The starting design is a 74-residue minibinder against the yeast mitochondrial acidic protein MAM33. Every structure and binding outcome described here is computed, not measured.

Target sequence: QETQRVGDILQSELKIEKETLPESTSLDSFNDFLNKYKFSLVETPGKNEAEIVRRTESGETVHVFFDVAQIANLPYNNAMDENTEQNEDGINEDDFDALSDNFANVNVVISKESASEPAVSFELLMNLQEGSFYVDSATPYPSVDAALNQSAEAEITRELVYHGPPFSNLDEELQESLEAYLESRGVNEELASFISAYSEFKENNEYISWLEKMKKFFH

Starting binder: SPPPSKADLSKEFVEKFIAYRRIIKDLEAQLAVAEAQQGPDSPAAKDLRAQIKDNKKDMVAIYRKHDKLKAKAN

A model of the two together, with the target as the first chain:
Amino acid sequence: QETQRVGDILQSELKIEKETLPESTSLDSFNDFLNKYKFSLVETPGKNEAEIVRRTESGETVHVFFDVAQIANLPYNNAMDENTEQNEDGINEDDFDALSDNFANVNVVISKESASEPAVSFELLMNLQEGSFYVDSATPYPSVDAALNQSAEAEITRELVYHGPPFSNLDEELQESLEAYLESRGVNEELASFISAYSEFKENNEYISWLEKMKKFFH
Amino acid sequence: SPPPSKADLSKEFVEKFIAYRRIIKDLEAQLAVAEAQQGPDSPAAKDLRAQIKDNKKDMVAIYRKHDKLKAKAN
């Protein structure tokens, strides 16, 4: 009885989501960005992490990683701004979580033409409202494999290496030149718009897949 | 000296936000150790929670000041 009720509700939700899913309204926006900057989507079914990849004319490979669940599930919220207009002293720790929801982690890894040449991993924060990027850290690696290998051992190794000083502590000309470098490789407002739109698209498709898997268990 | 632009204020704010995130992450790691070694109700754990709370409130105060300055910058 309970099993069948859950299954019936899942089927109803699945039907609604499939009927309301935009058939291709955002597809032109994706293709415009992807073609302009020569990015390719890397399919990641069943995973929250998304990836796009491009090769530059100079032979570099640019990987962009982001978590669609982090981006698509963040509430659009102006409540904290309204509270500050009326009362300066209403500050509490829960407001920090609301502030943090305005930012998403984006990881950009750039490698040279040869797999044996160095790579650099940039950890970025993307401001979801502004569509802007800020560098948290830049970490050099001896190879693209060192920067991208998904084995548990490689991930632990990357956590333990020196990630450089806080980016804001670097010489200002160095900061500006690294920021300009990233922009020249496609890290710009158009990328931010793509990440936001694609994250919602992929999240919706993953939700449908999840509903299908849940329905399979409950009937 | 010229007043800061909206872009300058945004960068300054995000730099502070990143710094506070690092401080809070370090305190949260210390809290996990204190909870495991001394218990979740220990004086060490309570002090670390208070520090986390204070840092979060400081960052929110910085955000509210930044928002006011950004509005004045047009």
């Amino acid at each position: 009885q309970e099993t069948q009720r859950v299954g019936d509700i899942l089927q109803s939700e699945l039907k609604i989501e499939k009927e309301t899913l935009p058939e291709s309204t955002s597809l032109d926006s994706f293709n415009d960005f992807l073609n302009k900057y020569k990015f390719s989507l890397v399919e990641t079914p069943g995973k929250n992490e998304a990836e796009i990849v491009r090769r530059t004319e100079s032979g570099e490979t640019v990987h962009v990683f982001f978590d669609v669940a982090q981006i698509a599930n963040l509430p659009y919220n102006n409540a904290m701004d309204e509270n500050t207009e009326q009362n300066e002293d209403g500050i509490n720790e829960d407001d920090f979580d609301a502030l943090s929801d305005n930012f998403a982690n984006v990881n950009v890894v750039i490698s040279k033409e040869s797999a044996s040449e160095p790579a650099v991993s940039f950890e970025l924060l993307m401001n979801l409202q502004e569509g802007s990027f800020y560098v948290d850290s830049a970490t050099p690696y001896p190879s693209v494999d060192a920067a991208l290998n998904q084995s548990a051992e490689a991930e632990i190794t990357r956590e333990l290496v020196y990630h450089g000083p806080p980016f804001s502590n670097l010489d200002e000309e160095l900061q500006e030149s690294l920021e300009a470098y990233l922009e020249s490789r496609g890290v710009n407002e158009e990328l931010a718009s793509f990440i936001s739109a694609y994250s919602e698209f992929k999240e919706n498709n993953e939700y449908i897949s999840w509903l299908e898997k849940m329905k399979k268990f409950f009937h | 000296s010229p007043p800061p632009s909206k872009a300058d204020l945004s960068k300054e704010f995000v730099e502070k936000f990143i710094a506070y995130r690092r401080i809070i992450k370090d305190l949260e790691a210390q809290l996990a150790v204190a909870e495991a070694q001394q218990g979740p109700d220990s004086p060490a754990a309570k002090d670390l929670r208070a520090q986390i709370k204070d840092n979060k409130k400081d960052m929110v105060a910085i955000y509210r000041k930044h928002d006011k300055l950004k509005a004045k910058a047009n």

Two binder helices meet the target. On helix 1, Phe17 sits among target Phe96, Leu99, Ser100, Phe103 and Leu125, flanked by the binder's Phe13, Val14 and Ile18. On helix 2, Met59 and Val60 also cover target Phe96. Around this hydrophobic core, binder Lys11, Arg22, Arg64 and Lys70 form salt bridges with target Glu179, Asp136, Asp95 and Glu130, respectively. Each round mutates the incumbent, the best design so far.

Would D67R tighten or loosen the grip on the target?

Neither, the prediction suggests. On binder helix 2, Asp67 has no steady partner, whereas Arg67 forms a salt bridge with target Glu82 and hydrogen-bonds to its backbone. Binder Phe13 loses touch with target Phe103, which may offset the gain. The incumbent stays.

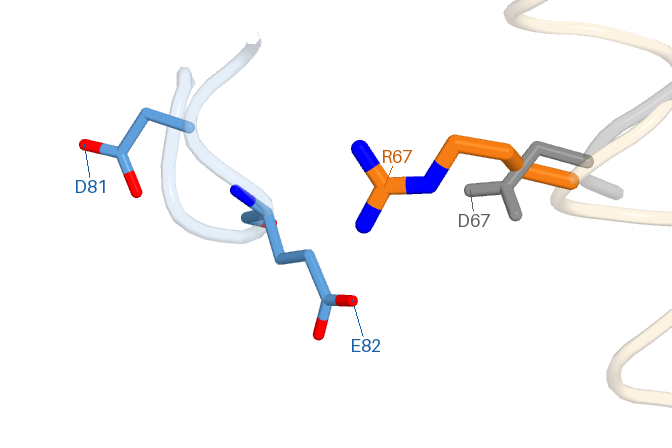
D67R beside target Asp81 and Glu82, with the old side chain gray, the new one orange and target residues blue. In every panel, a dashed line is a polar contact in that particular model; only those that persist from model to model count as bonds in the text.

Which direction does binding move with R22A/K56E/V60R?

Steeply downward in the prediction, with no reliable placement of the binder. The mutations remove Arg22's bridge to target Asp136, put an acid where Lys56 lay against target Glu93, and bring charge into Val60's largely hydrophobic seat. Any could contribute, and none is kept.

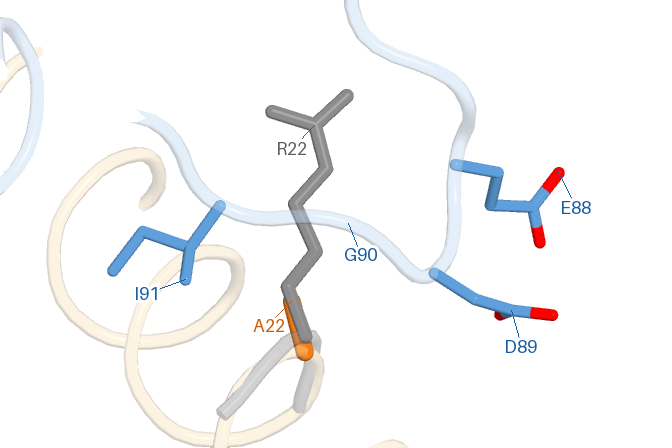
R22A with target Glu88, Asp89, Gly90 and Ile91, the old binder overlaid on the new pose.

What does S10Y/F17S/K57Y mean for binding?

Reduced predicted binding, in a different pose. Binder Ser17 only grazes target Ala98, Tyr10 leaves target Glu130 for Asn78 and Ala79, and Tyr57 moves from target Ile91 to Tyr134, Phe167 and Ser168. Losing the central Phe17 ring plausibly unseats the binder, though this is not isolated. The incumbent stands.

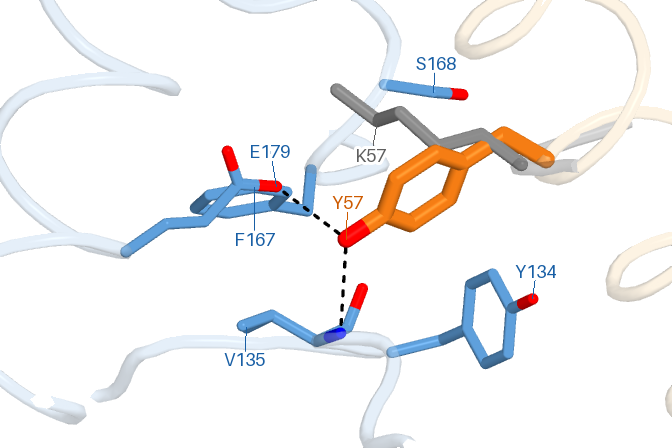
K57Y with target Tyr134, Phe167 and Glu179, the old binder overlaid on the new pose.

What would you expect F17S/K53L/V60K to do to binding strength?

Weaken it greatly, by the prediction, which settles on no trustworthy pose. Binder Phe17 and Val60 both covered target Phe96, and a small serine and a charged lysine are probably poor substitutes. Leu53 also replaces a lysine beside target Glu93. All three are dropped.

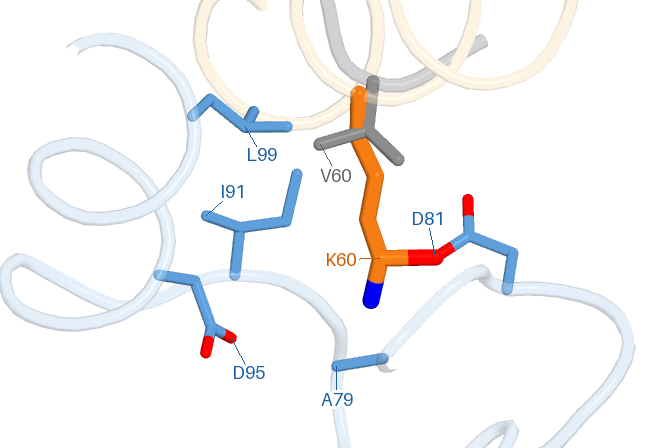
V60K with target Ile91, Asp95 and Leu99, the old binder overlaid on the new pose.

Would R22Y tighten or loosen the grip?

Loosen it slightly, as modelled. On binder helix 1, Tyr22 still hydrogen-bonds to target Asp136 but lacks arginine's salt bridge and its contact with target Pro166. Positive charge seems useful here, and Arg22 stays.

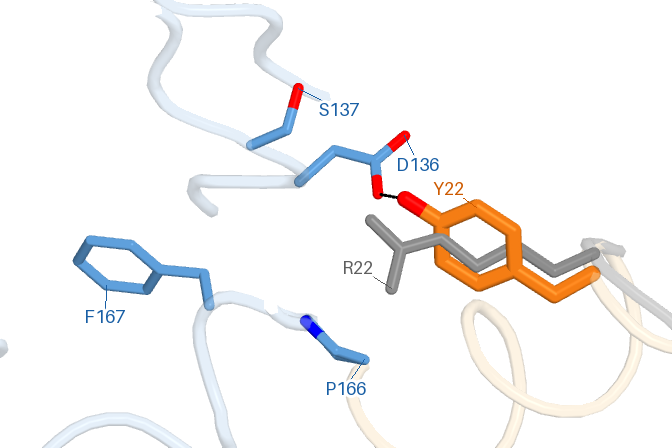
R22Y near target Asp136 and Pro166.

Which way does binding move with V14A/E15Q/D67L?

Sharply upward in the prediction, and this becomes the incumbent. On binder helix 1, Ala14 keeps target Tyr134 but releases Phe103, while Gln15 keeps target Ser168 and adds a hydrogen bond to Gln175. Binder Leu67 has no steady partner. Binder Lys11 now reaches target Tyr134, and Arg21 hydrogen-bonds to target Asn105. The smaller alanine may let the helix settle better, but the credit belongs to the set.

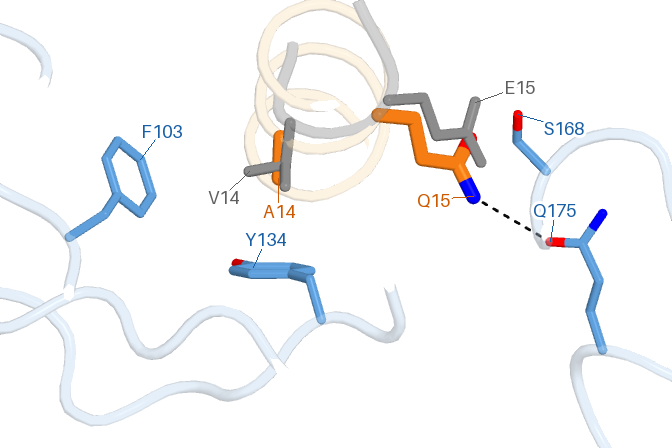
E15Q and V14A with target Phe103, Tyr134, Ser168 and Gln175.

What is the consequence of A50Q/M59I/L69R?

Enhanced predicted binding, so all three carry forward. On binder helix 2, Met59 touched only target Phe96, while branched Ile59 reaches Leu99 too. Positions 50 and 69 make no lasting contact before or after, making 59 the likeliest contributor. Binder Arg21 loses a salt bridge with target Asp136.

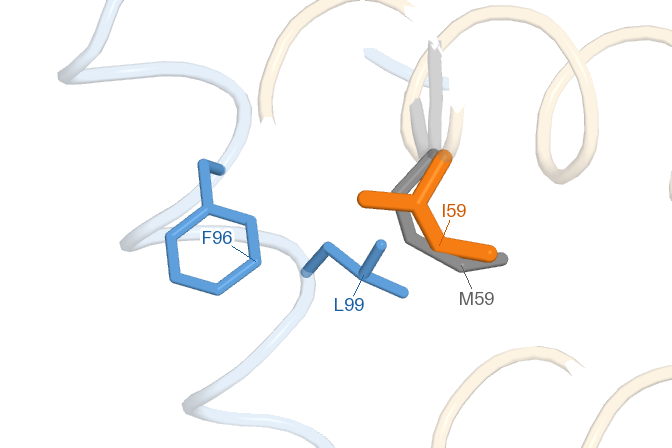
M59I beside target Phe96 and Leu99.

What should S10R/K68Y/K70Y do to binding, if anything?

Probably weaken it, though the prediction is uncertain. Binder Arg10 replaces serine's hydrogen bond to target Glu130 with a salt bridge, but Tyr70 gives up lysine's bridge to the same acid. Neither new tyrosine finds a steady partner, and binder Ile59 slips off target Leu99. The incumbent remains.

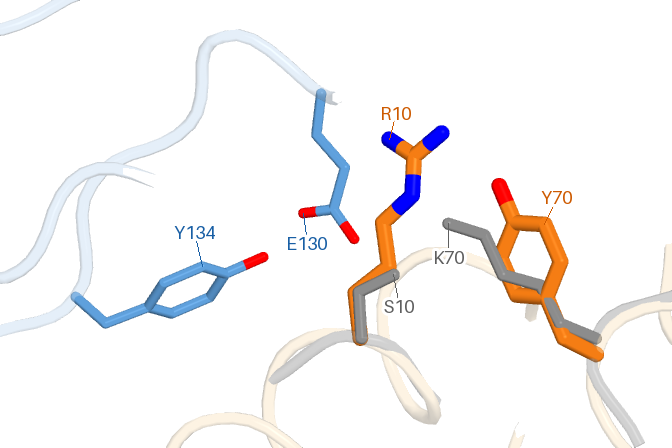
S10R and K70Y with target Glu130 and Tyr134.

Would S10R/I59Y/K68Y tighten or loosen the hold?

Loosen it greatly, as computed, leaving no dependable pose, so the incumbent stays. Two of these mutations appeared in the previous round with milder results, which casts suspicion on binder Tyr59. Its ring may be too bulky for the space beside target Phe96 and Leu99.

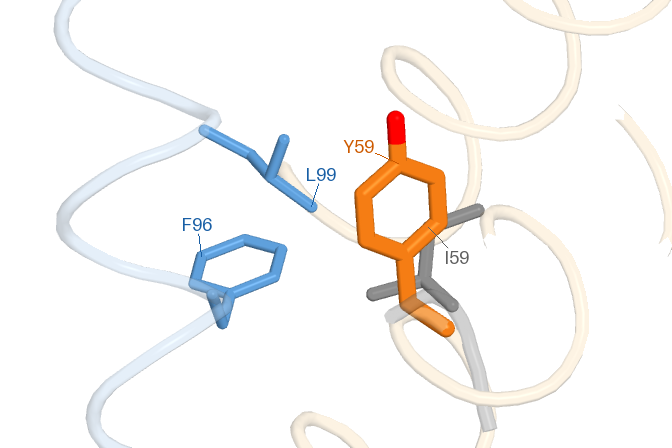
I59Y with target Phe96 and Leu99.

Where does binding go with Q15N/K56Y/I59L?

Far downward in the prediction, and the set is dropped. The binder's shorter Asn15 loses the hydrogen bond to target Gln175. Tyr56 still lies against target Glu93 and Phe96 but cannot form the incumbent's salt bridge to Glu93. Leu59 retains both of isoleucine's partners. The polar losses may matter, but new polar contacts form elsewhere, and the size of the drop is not fully explained.

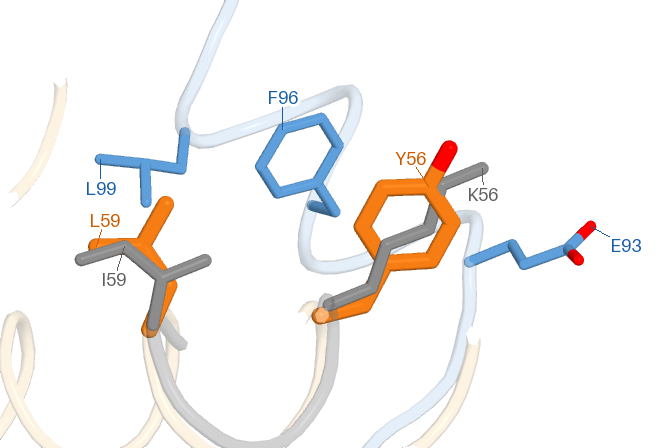
K56Y and I59L with target Glu93, Phe96 and Leu99.

What does I59M alone mean for binding?

Reduced binding, as modelled. Back at binder position 59, methionine keeps target Phe96 but loses Leu99, and binder Tyr63 loses its hydrogen bond to target Asn102. This round isolates the value of Ile59, whose branched shape probably fits the patch better. Isoleucine stays.

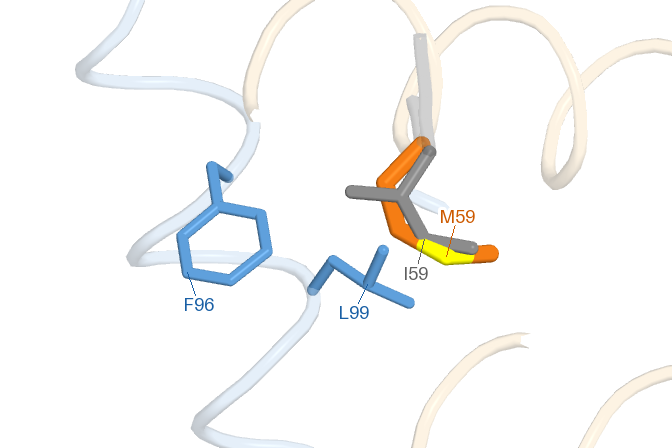
I59M beside target Phe96 and Leu99.

What would you expect from R21Q/A61S/L67E?

Probably nothing, as predicted binding is about level. Binder Gln21 loses arginine's hydrogen bond to target Asn105, and Ser61 brushes target Ile91 as alanine did. Leu67 rests on target Asp81 in the incumbent, while Glu67 touches target Thr84 and brings like charge near Asp81. These apparent costs seem tolerated, but the incumbent is unchanged.

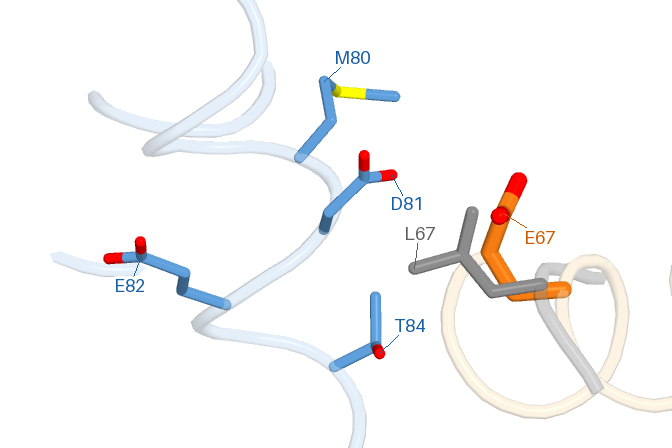
L67E among target Met80, Asp81, Glu82 and Thr84.

Would Q15E/K57E/K68A tighten or loosen the grip?

Neither, by the prediction, so the incumbent holds. Binder Glu15 keeps target Ser168 but loses the bond to Gln175, Glu57 still leans on target Ile91, and Ala68 only skims the target. This suggests that the Gln175 bond is not essential.

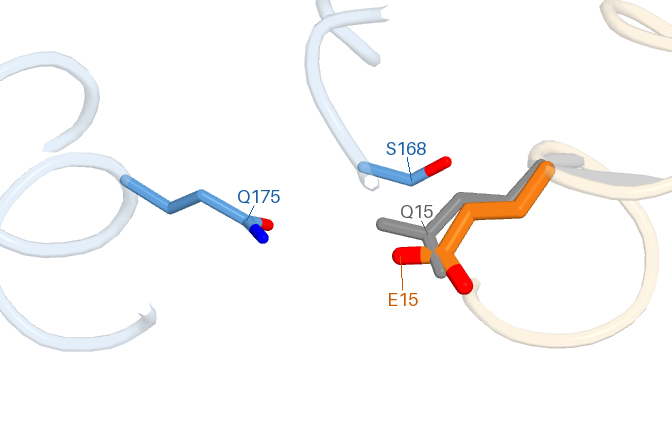
Q15E beside target Ser168 and Gln175.

Which direction does binding take with A14Y/I24S/A61R?

Steeply downward, as computed. Binder Tyr14 gains target Leu125 and Asn127, but Ser24 loses isoleucine's contact with target Phe96, and Arg61 finds no partner. Binder Phe13, Phe17 and Val60 also shed contacts, so the large ring may be wedging the core apart, although losing Ile24 could matter as much. None is kept.

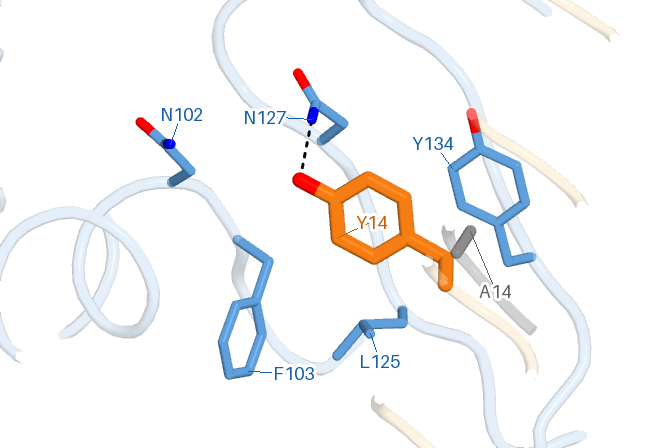
A14Y among target Phe103, Leu125, Asn127 and Tyr134.

What is the consequence of K57I?

Slightly enhanced predicted binding, making this the incumbent. On binder helix 2, both lysine and isoleucine rest against target Ile91. A hydrophobic partner may suit that residue a little better, though the contacts themselves show no difference.

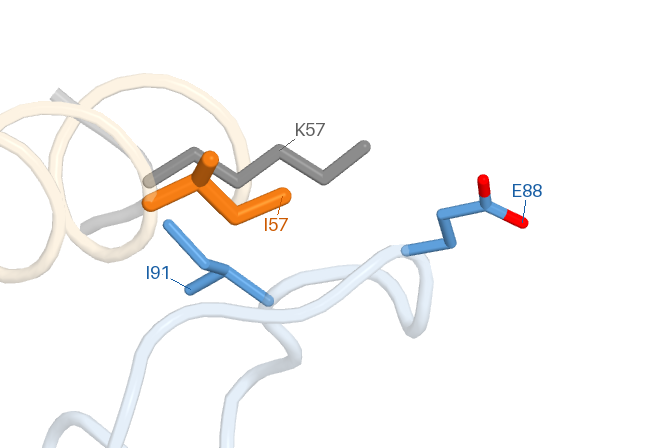
K57I near target Glu88 and Ile91.

The best design overall carries V14A/E15Q/A50Q/K57I/M59I/D67L/L69R. It is predicted to bind far better than the start, with a confidently modelled interface.

Its sequence: SPPPSKADLSKEFAQKFIAYRRIIKDLEAQLAVAEAQQGPDSPAAKDLRQQIKDNKIDIVAIYRKHLKRKAKAN

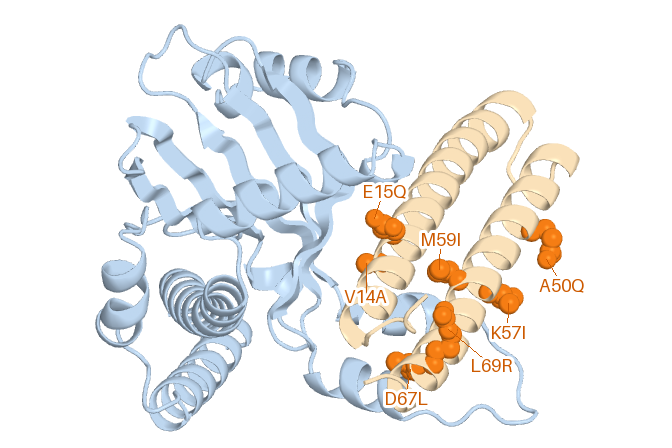
The whole final complex, with the target pale blue, the binder pale orange and side chains that differ from the start as orange spheres.

What does this target want from a binder?

The predictions favor close hydrophobic cover of target Phe96, Leu99, Phe103 and Leu125, supplied by binder Phe13, Phe17, Ile18, Ile24, Ile59 and Val60. Single mutations support isoleucine over methionine at binder position 59 and, slightly, isoleucine over lysine at 57 and arginine over tyrosine at 22. A small residue at 14, facing target Tyr134, appears helpful, though that evidence comes from combined mutations.

Around the core, the favored design pairs binder Lys11, Arg22, Lys56, Arg64 and Lys70 with target acids, while positions 15 and 67 seem more forgiving. The combined rounds argue against shrinking Phe17 or Ile24, charging position 60, or placing tyrosine at 14 or 59. An extra salt bridge at the edge does not by itself promise better predicted binding.